Nanobody substitutions against ribonuclease P protein component 4

The target was ribonuclease P protein component 4 from Methanococcales.

Target sequence: MKLKKKFLEKSKKVAEERINILMNLAEKESNSGKTERSKNYVLLGKKIAMRMRMPYPKEWKRRICKNCGSFLIYGKNARVRTKAKNYPHVVITCLECNSITRIPIKTAKK

Starting nanobody, numbered sequentially rather than by an antibody scheme: EVQLVESGGGLVQPGGSLRLSCAASGFSLVFHSMSWVRQAPGKGLEWIGRIDIDGNAKYNPSLKSLVTISRDNSKNTLYLQMNSLRAEDTATYYCARNDRDYSDYIEDLDIWGQGTTVTVSS

Predicted starting complex, target first:
Amino acid sequence: MKLKKKFLEKSKKVAEERINILMNLAEKESNSGKTERSKNYVLLGKKIAMRMRMPYPKEWKRRICKNCGSFLIYGKNARVRTKAKNYPHVVITCLECNSITRIPIKTAKK
Amino acid sequence: EVQLVESGGGLVQPGGSLRLSCAASGFSLVFHSMSWVRQAPGKGLEWIGRIDIDGNAKYNPSLKSLVTISRDNSKNTLYLQMNSLRAEDTATYYCARNDRDYSDYIEDLDIWGQGTTVTVSS
């Protein structure tokens, strides 16, 4: 039992390292305009996370268009705006597929 | 705009078969696990199964012999094949996108269709 738990933690760390490598490759290809190659790296990373039954790493989650799989380069293939009226939130527009993601900004902490 | 639209529901006799379709727009099915859920009249939601990014399906054990989930990425469409239908299979059937690709929980479904109604009656 103890040994099995330690082995699982190590396997998840290896999986996270592989995902990070793939996301750095996805970013590189996206910056070079090689959109389909970038999307393939994104897809591979998502498959690793799914097979290991782990959530996608937080540092990469918002950098990927949930709808088309594009690696988002803010100011290049993605637009970020803040909206303060009514409910403060961030609006991310993927320029590859025109999908819109709205992320609430909490105005009251706690 | 992200949308899921189910179709193919209707009236079917016991022992019959039916294939439901779920057309996705505004996102690519390739990047997501997808699920089917049903709700019988006056009952709660019942998870039917999911098809993952690798194309492997997992089913509710109580329904496993009766259903098959598939998808056609070129048509951006998800399918539910149902066989040997019984009166208790009367329900509204929903397709949904998994927010967490490995999850079996209904709480982890972020985009839902309107549903299509299947009635199994003599």

All structures and binding effects described here were computed, and none were measured.

Round 1 introduced p.Tyr105Ser in the binder's CDR3, and the predicted effect was strongly positive. Neither tyrosine nor serine kept a steady contact with the target, and binder Val30 lost its packing against target Leu43, so the contacts did not explain the gain. A smaller side chain may have suited the loop's conformation better. This variant became the current lead.

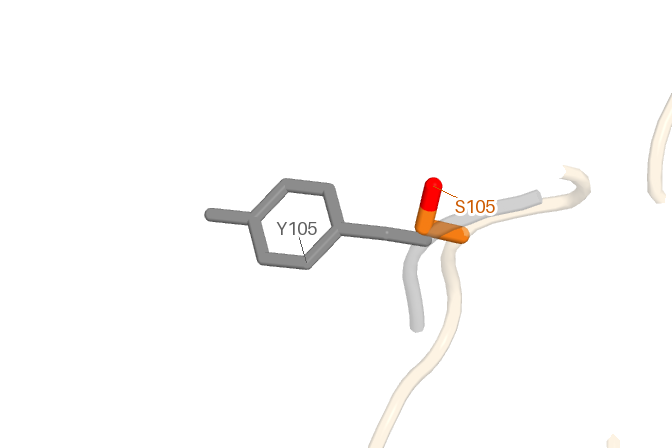
Close-up of p.Tyr105Ser, with the old side chain gray and the new one orange; target residues, blue in close-ups, are too distant to appear here. In every panel, a dashed line is a polar contact in that particular model; the text follows the consensus of the predictions, so the two can differ.

Round 2 tried p.Phe31Arg in CDR1, which was predicted to be strongly deleterious. Phe31 had rested against target Lys39, Leu43 and Lys46 on a helix and Cys68 and Gly69 in a loop. With arginine, the binder could not be placed reliably. A positive charge probably fitted poorly beside those lysines, where the ring had offered nonpolar packing. Phe31 was kept.

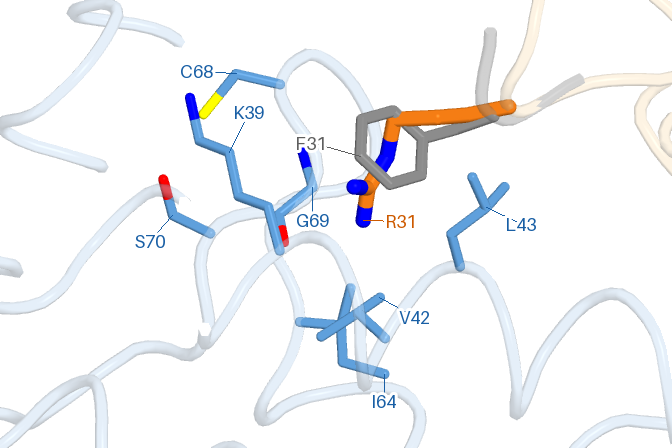
p.Phe31Arg laid onto the earlier design's pose, near target Lys39, Val42, Leu43, Cys68 and Gly69.

Round 3 combined p.Asp54Phe in CDR2 with p.Tyr102Asn in CDR3. Predicted affinity was much lower, and the pair was dropped. Asp54 had formed salt bridges with target Lys47 and Arg51, while Tyr102 had lain against target Arg53 and Met54. The variant had no dependable modelled pose, and the loss of the charge, the ring or both could have been responsible.

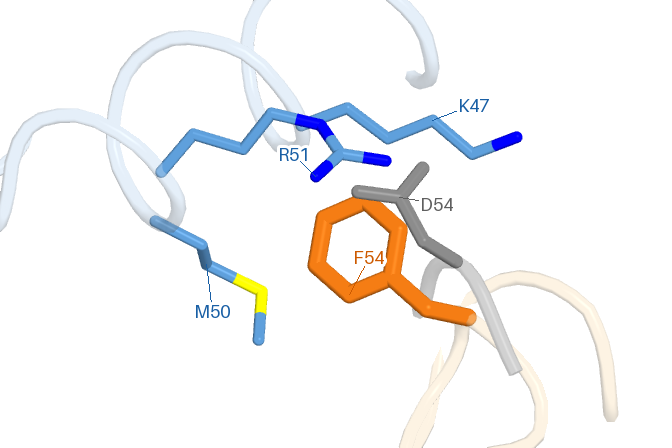
p.Asp54Phe beside target Lys47, Met50 and Arg51.

In round 4, p.Arg97Gln and p.Tyr102Asp, both in CDR3, were predicted to destabilize the complex severely. Arg97 had sat near the like charge of target Lys66, but it had also hydrogen-bonded to target Asn67. Giving up that arginine along with the Tyr102 ring may have outweighed any relief from repulsion, although no trustworthy pose emerged to check this. The current lead stayed.

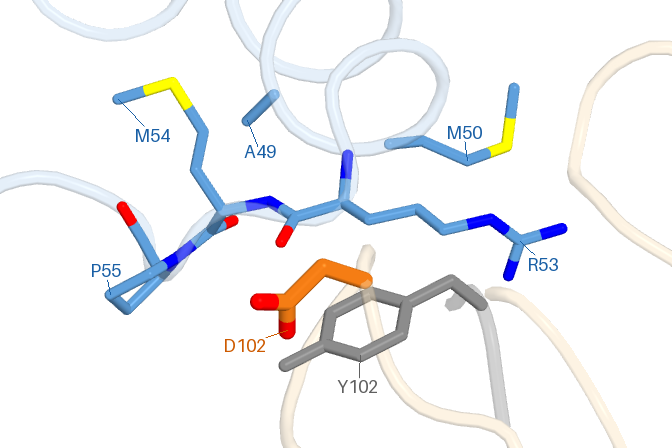
p.Tyr102Asp with target Met50, Arg53, Met54 and Pro55.

Round 5 made p.Gly26Ala in CDR1, and it was predicted to be neutral. Both residues only grazed target Asn67, so the added methyl group apparently had little to gain or disturb. It was not carried forward.

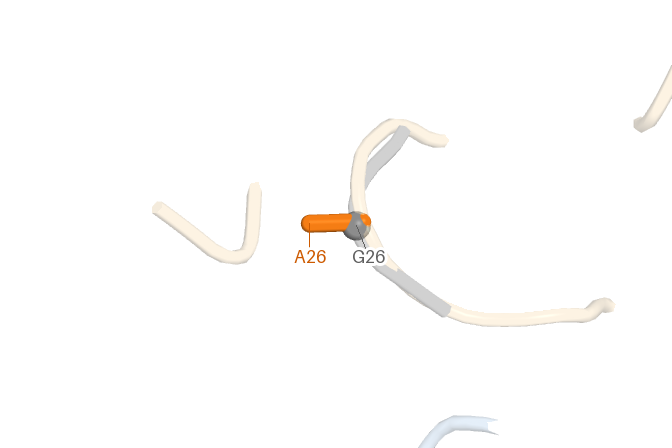
p.Gly26Ala, with no target residue near enough to be drawn.

Round 6 paired p.Ser28Ala with p.Ser33His in CDR1, a combination computed to be highly unfavorable. Ser28 had shared a backbone-to-backbone hydrogen bond with target Asn67, and Ser33 had just brushed target Met50. The variant found no convincing placement and was set aside. Since alanine can make the same backbone bond, crowding by the larger histidine seemed the likelier cause, but neither substitution was tested alone.

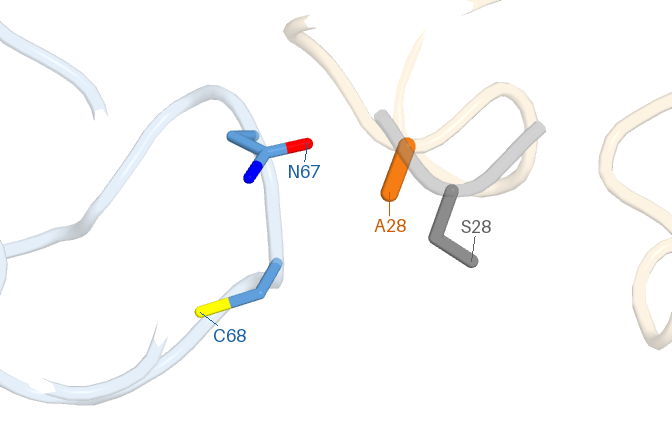
p.Ser28Ala next to target Asn67 and Cys68.

Round 7 tested p.Phe27His in CDR1 with p.Tyr102Asn, and the predicted effect was negative. His27 leaned on target Asn67 as phenylalanine had. Asn102 exchanged the packing against target Arg53 and Met54 for a hydrogen bond to the backbone of target Met50. This suggested that a small polar group was a poor replacement for a broad ring, though His27 may have contributed. Neither was kept.

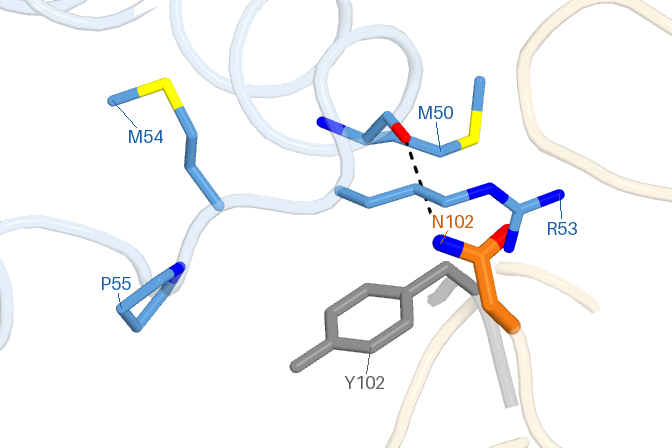
p.Tyr102Asn among target Met50, Arg53, Met54 and Pro55.

Round 8 brought together p.Ser28Asp, p.Phe31Leu and, in CDR2, p.Ile53Leu. The set was predicted to be beneficial. Asp28 preserved the backbone bond to target Asn67, and Leu53 covered target Lys46, Lys47 and Met50 as isoleucine had. Leu31 held on to target Cys68 and Gly69 but lost the helix contacts. No new contact accounted for the gain, which might have come from extra negative charge near a basic surface or a better fit at position 53. All three substitutions entered the current lead.

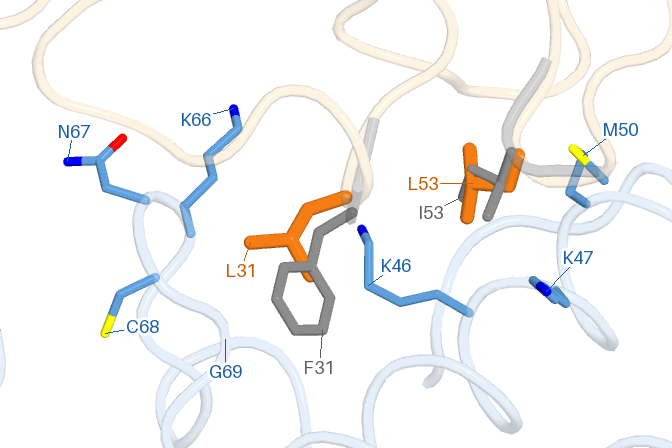
p.Phe31Leu and p.Ile53Leu with target Lys46, Lys47, Met50, Cys68 and Gly69.

Round 9 applied p.Asp28Lys, p.Leu31Phe and p.Ser105Asp, leaving predicted affinity about the same. Phe31 regained target Leu43 and Lys46, Lys28 retained the backbone bond, and Asp105 had no lasting target contact. The wider packing may have been offset by the other substitutions, or may simply have mattered little. The current lead was unchanged.

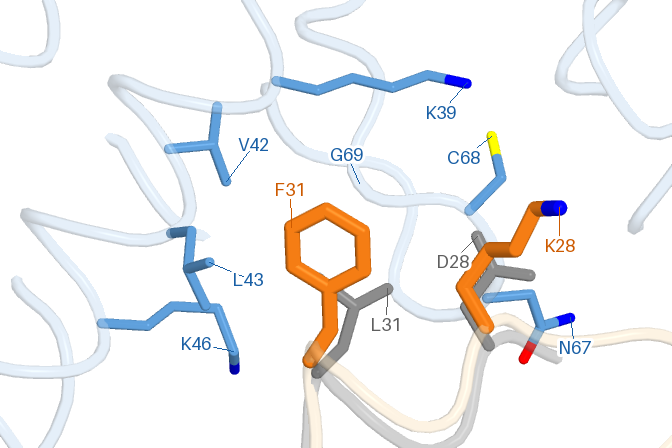
p.Leu31Phe and p.Asp28Lys with target Leu43, Lys46, Asn67, Cys68 and Gly69.

In round 10, p.Leu31Asp alone was computed to be very unfavorable. Leucine had packed against target Cys68 and Gly69, whereas the aspartate variant gave no reliable binding geometry and was discarded. Taken with round 2, this implied that the site needed a nonpolar side chain and accepted neither charge, despite the target lysines nearby.

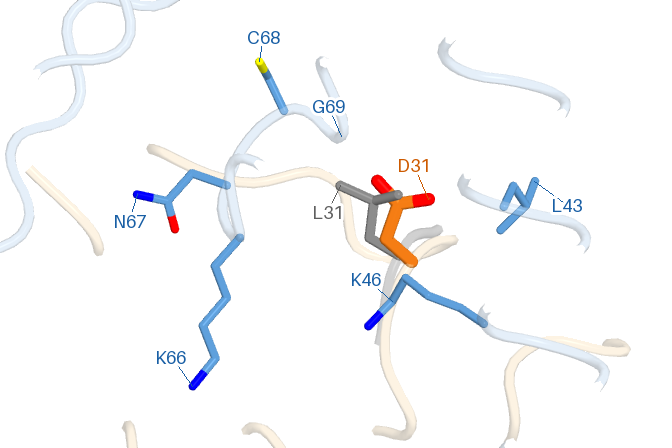
p.Leu31Asp laid onto the earlier design's pose, near target Leu43, Lys46, Cys68 and Gly69.

Round 11 combined p.Asp28Lys with p.Gly55Asp in CDR2 and p.Glu107Asp in CDR3. The predicted effect was neutral. Lys28 came close to the like charge of target Lys39 but still made the backbone bond to target Asn67. Binder positions 55 and 107 had no persistent target contact before or after, which was consistent with the lack of an effect. None of the three was adopted.

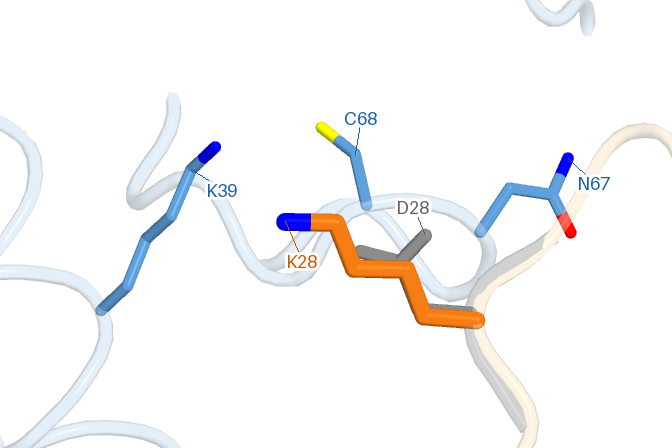
p.Asp28Lys near target Lys39, Asn67 and Cys68.

Round 12 made the single substitution p.Asp54Gln, and predicted affinity was far lower. In the current lead, Asp54 had touched target Met50 and formed a salt bridge with target Arg51. Glutamine lay against target Lys47 and Met50 but could not supply that bridge. Binder Leu53 also lost target Met50, while binder Val30 and Leu31 picked up target Leu43 and Lys46, respectively. The added packing evidently did not compensate, pointing to the negative charge as the valuable feature at position 54. Aspartate stayed.

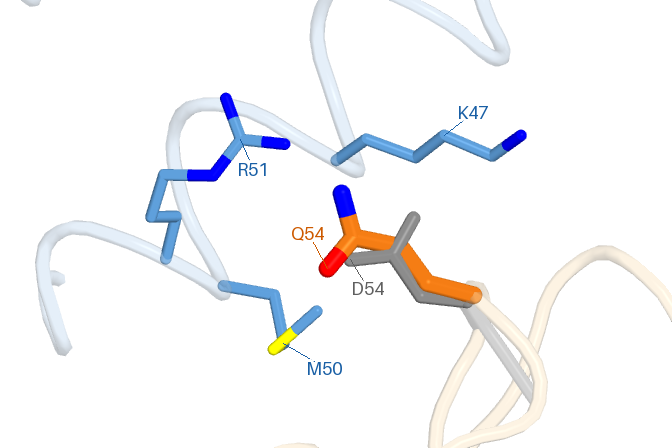
p.Asp54Gln beside target Lys47, Met50 and Arg51.

For round 13, p.Asp28Lys, p.Val30Glu and p.Tyr102Trp were together predicted to be neutral. Lys28 kept its backbone bond and added contact with target Cys68, and Glu30, like valine, only skimmed target Leu43. Trp102 maintained the packing and backbone hydrogen bond with target Arg53 but lost target Met54. Another aromatic residue thus seemed tolerable at position 102, at least in this combination. The current lead was retained.

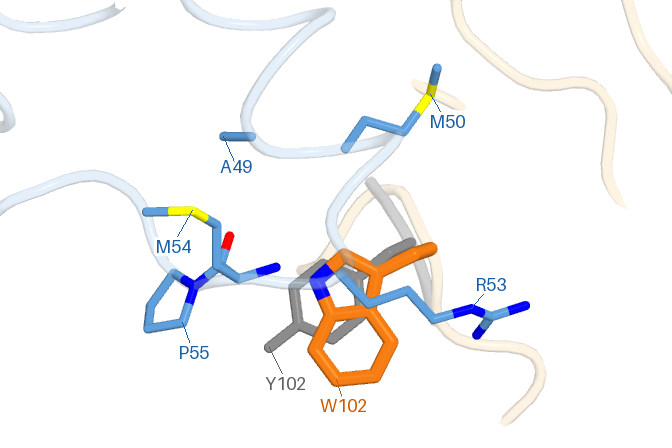
p.Tyr102Trp with target Met50, Arg53, Met54 and Pro55.

Round 14 paired p.Leu29Ile with p.Leu31Phe in CDR1, and this was predicted to stabilize the complex. Phe31 reached target Lys39, Leu43 and Lys46 in addition to Cys68 and Gly69, and binder Val30 again settled against target Leu43. Position 29 made no steady target contact with either side chain. A ring spanning helix and loop offered a plausible explanation, but Phe31 had also been part of the neutral round 9, so Ile29 may have helped by shaping CDR1. Both went into the current lead.

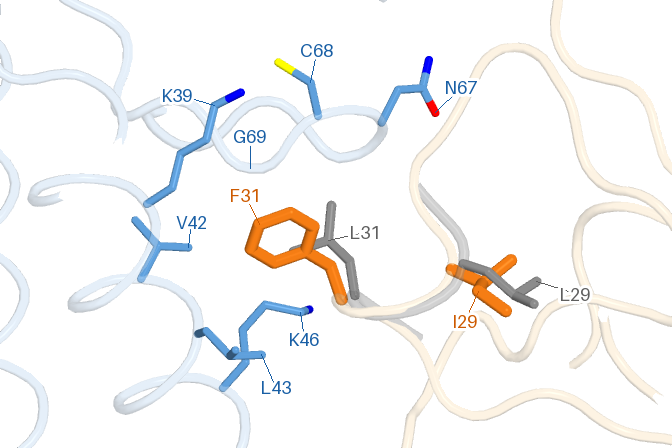
p.Leu31Phe and p.Leu29Ile with target Lys39, Leu43, Lys46, Cys68 and Gly69.

Round 15 tried p.Asp28Val with p.Phe31Leu, and predicted affinity was lower. Val28 still made the backbone bond to target Asn67. Leu31 touched target Lys46, Cys68 and Gly69 but fell short of Lys39 and Leu43, and binder Val30 also lost target Leu43. Reduced packing on the helix was a reasonable suspect, though the loss of the Asp28 charge could have contributed. The pair was rejected.

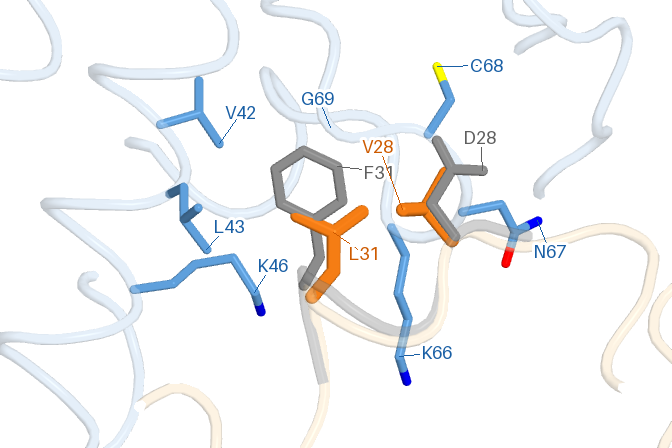
p.Phe31Leu and p.Asp28Val with target Leu43, Lys46, Asn67, Cys68 and Gly69.

Round 16 introduced p.Asp28Gln, p.Phe31Asp and p.His32Tyr, all in CDR1, with a strongly negative predicted effect. His32 had packed against target Lys66 and hydrogen-bonded to its backbone, next to the patch covered by binder Phe31. The variant could not be positioned with confidence and was not kept. Given round 10, Asp31 might have been enough to cause this, so little could be concluded about Gln28 or Tyr32.

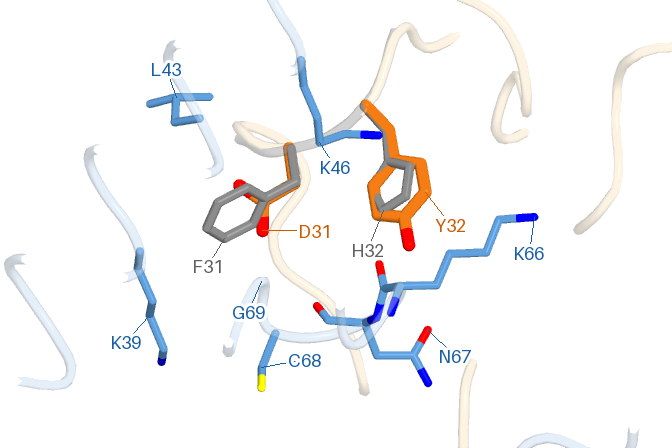
p.Phe31Asp and p.His32Tyr laid onto the earlier design's pose, near target Leu43, Lys46, Lys66, Cys68 and Gly69.

Round 17 combined p.Phe31Ser and p.His32Glu with p.Asp101Trp in CDR3, and the set was predicted to be highly deleterious. It removed the Phe31 ring, the histidine that had engaged target Lys66, and an aspartate that had formed a salt bridge with target Lys46 and touched target Met50. No credible pose remained, and the damage could not be assigned to any one substitution. The current lead stood.

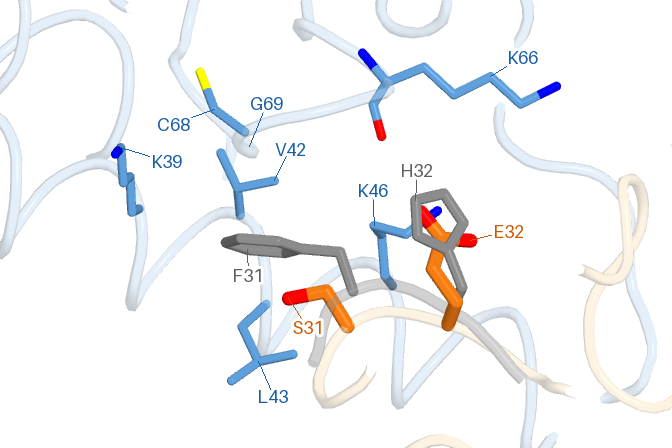
p.Phe31Ser and p.His32Glu laid onto the earlier design's pose, near target Lys39, Leu43, Lys46, Lys66 and Cys68.

The best design overall was the one from round 14, with much higher predicted affinity than the starting nanobody. It carried p.Ser28Asp, p.Leu29Ile, p.Ile53Leu and p.Tyr105Ser, had the starting phenylalanine at position 31, and its interface was modelled with confidence.

Final sequence: EVQLVESGGGLVQPGGSLRLSCAASGFDIVFHSMSWVRQAPGKGLEWIGRIDLDGNAKYNPSLKSLVTISRDNSKNTLYLQMNSLRAEDTATYYCARNDRDYSDSIEDLDIWGQGTTVTVSS

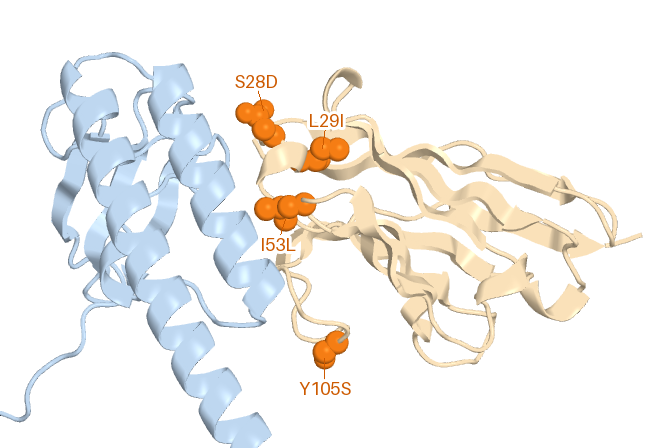
The whole final complex, with the target pale blue, the binder pale orange and the side chains that differ from the start as orange spheres.

Against this target, the predictions favored a binder that combined nonpolar packing with acidic residues placed to meet the lysines and arginines. The clearest evidence concerned binder positions 31 and 54. Position 31 needed a hydrophobic side chain, with phenylalanine covering more of the target helix than leucine. Position 54 favored aspartate, which faced target Lys47 and Arg51. Evidence from combined substitutions also supported an aromatic residue at binder position 102, against target Arg53 and Met54, and leucine at binder position 53, over target Lys46, Lys47 and Met50. Away from the contacts, serine was much preferred to tyrosine at position 105.

In the final model, binder Asp101 paired with target Lys46, binder Asp99 and Asp110 paired with target Lys66, and binder Phe27, His32 and Arg97 held the target loop at Lys66 and Asn67. None of these was varied alone, so their individual worth remained uncertain. Binder position 28 bonded through its backbone and kept that bond with several different side chains. The predictions argued against either charge at position 31, a neutral replacement for Asp54 and, less directly, a small polar residue at position 102 or a bulky one at position 33.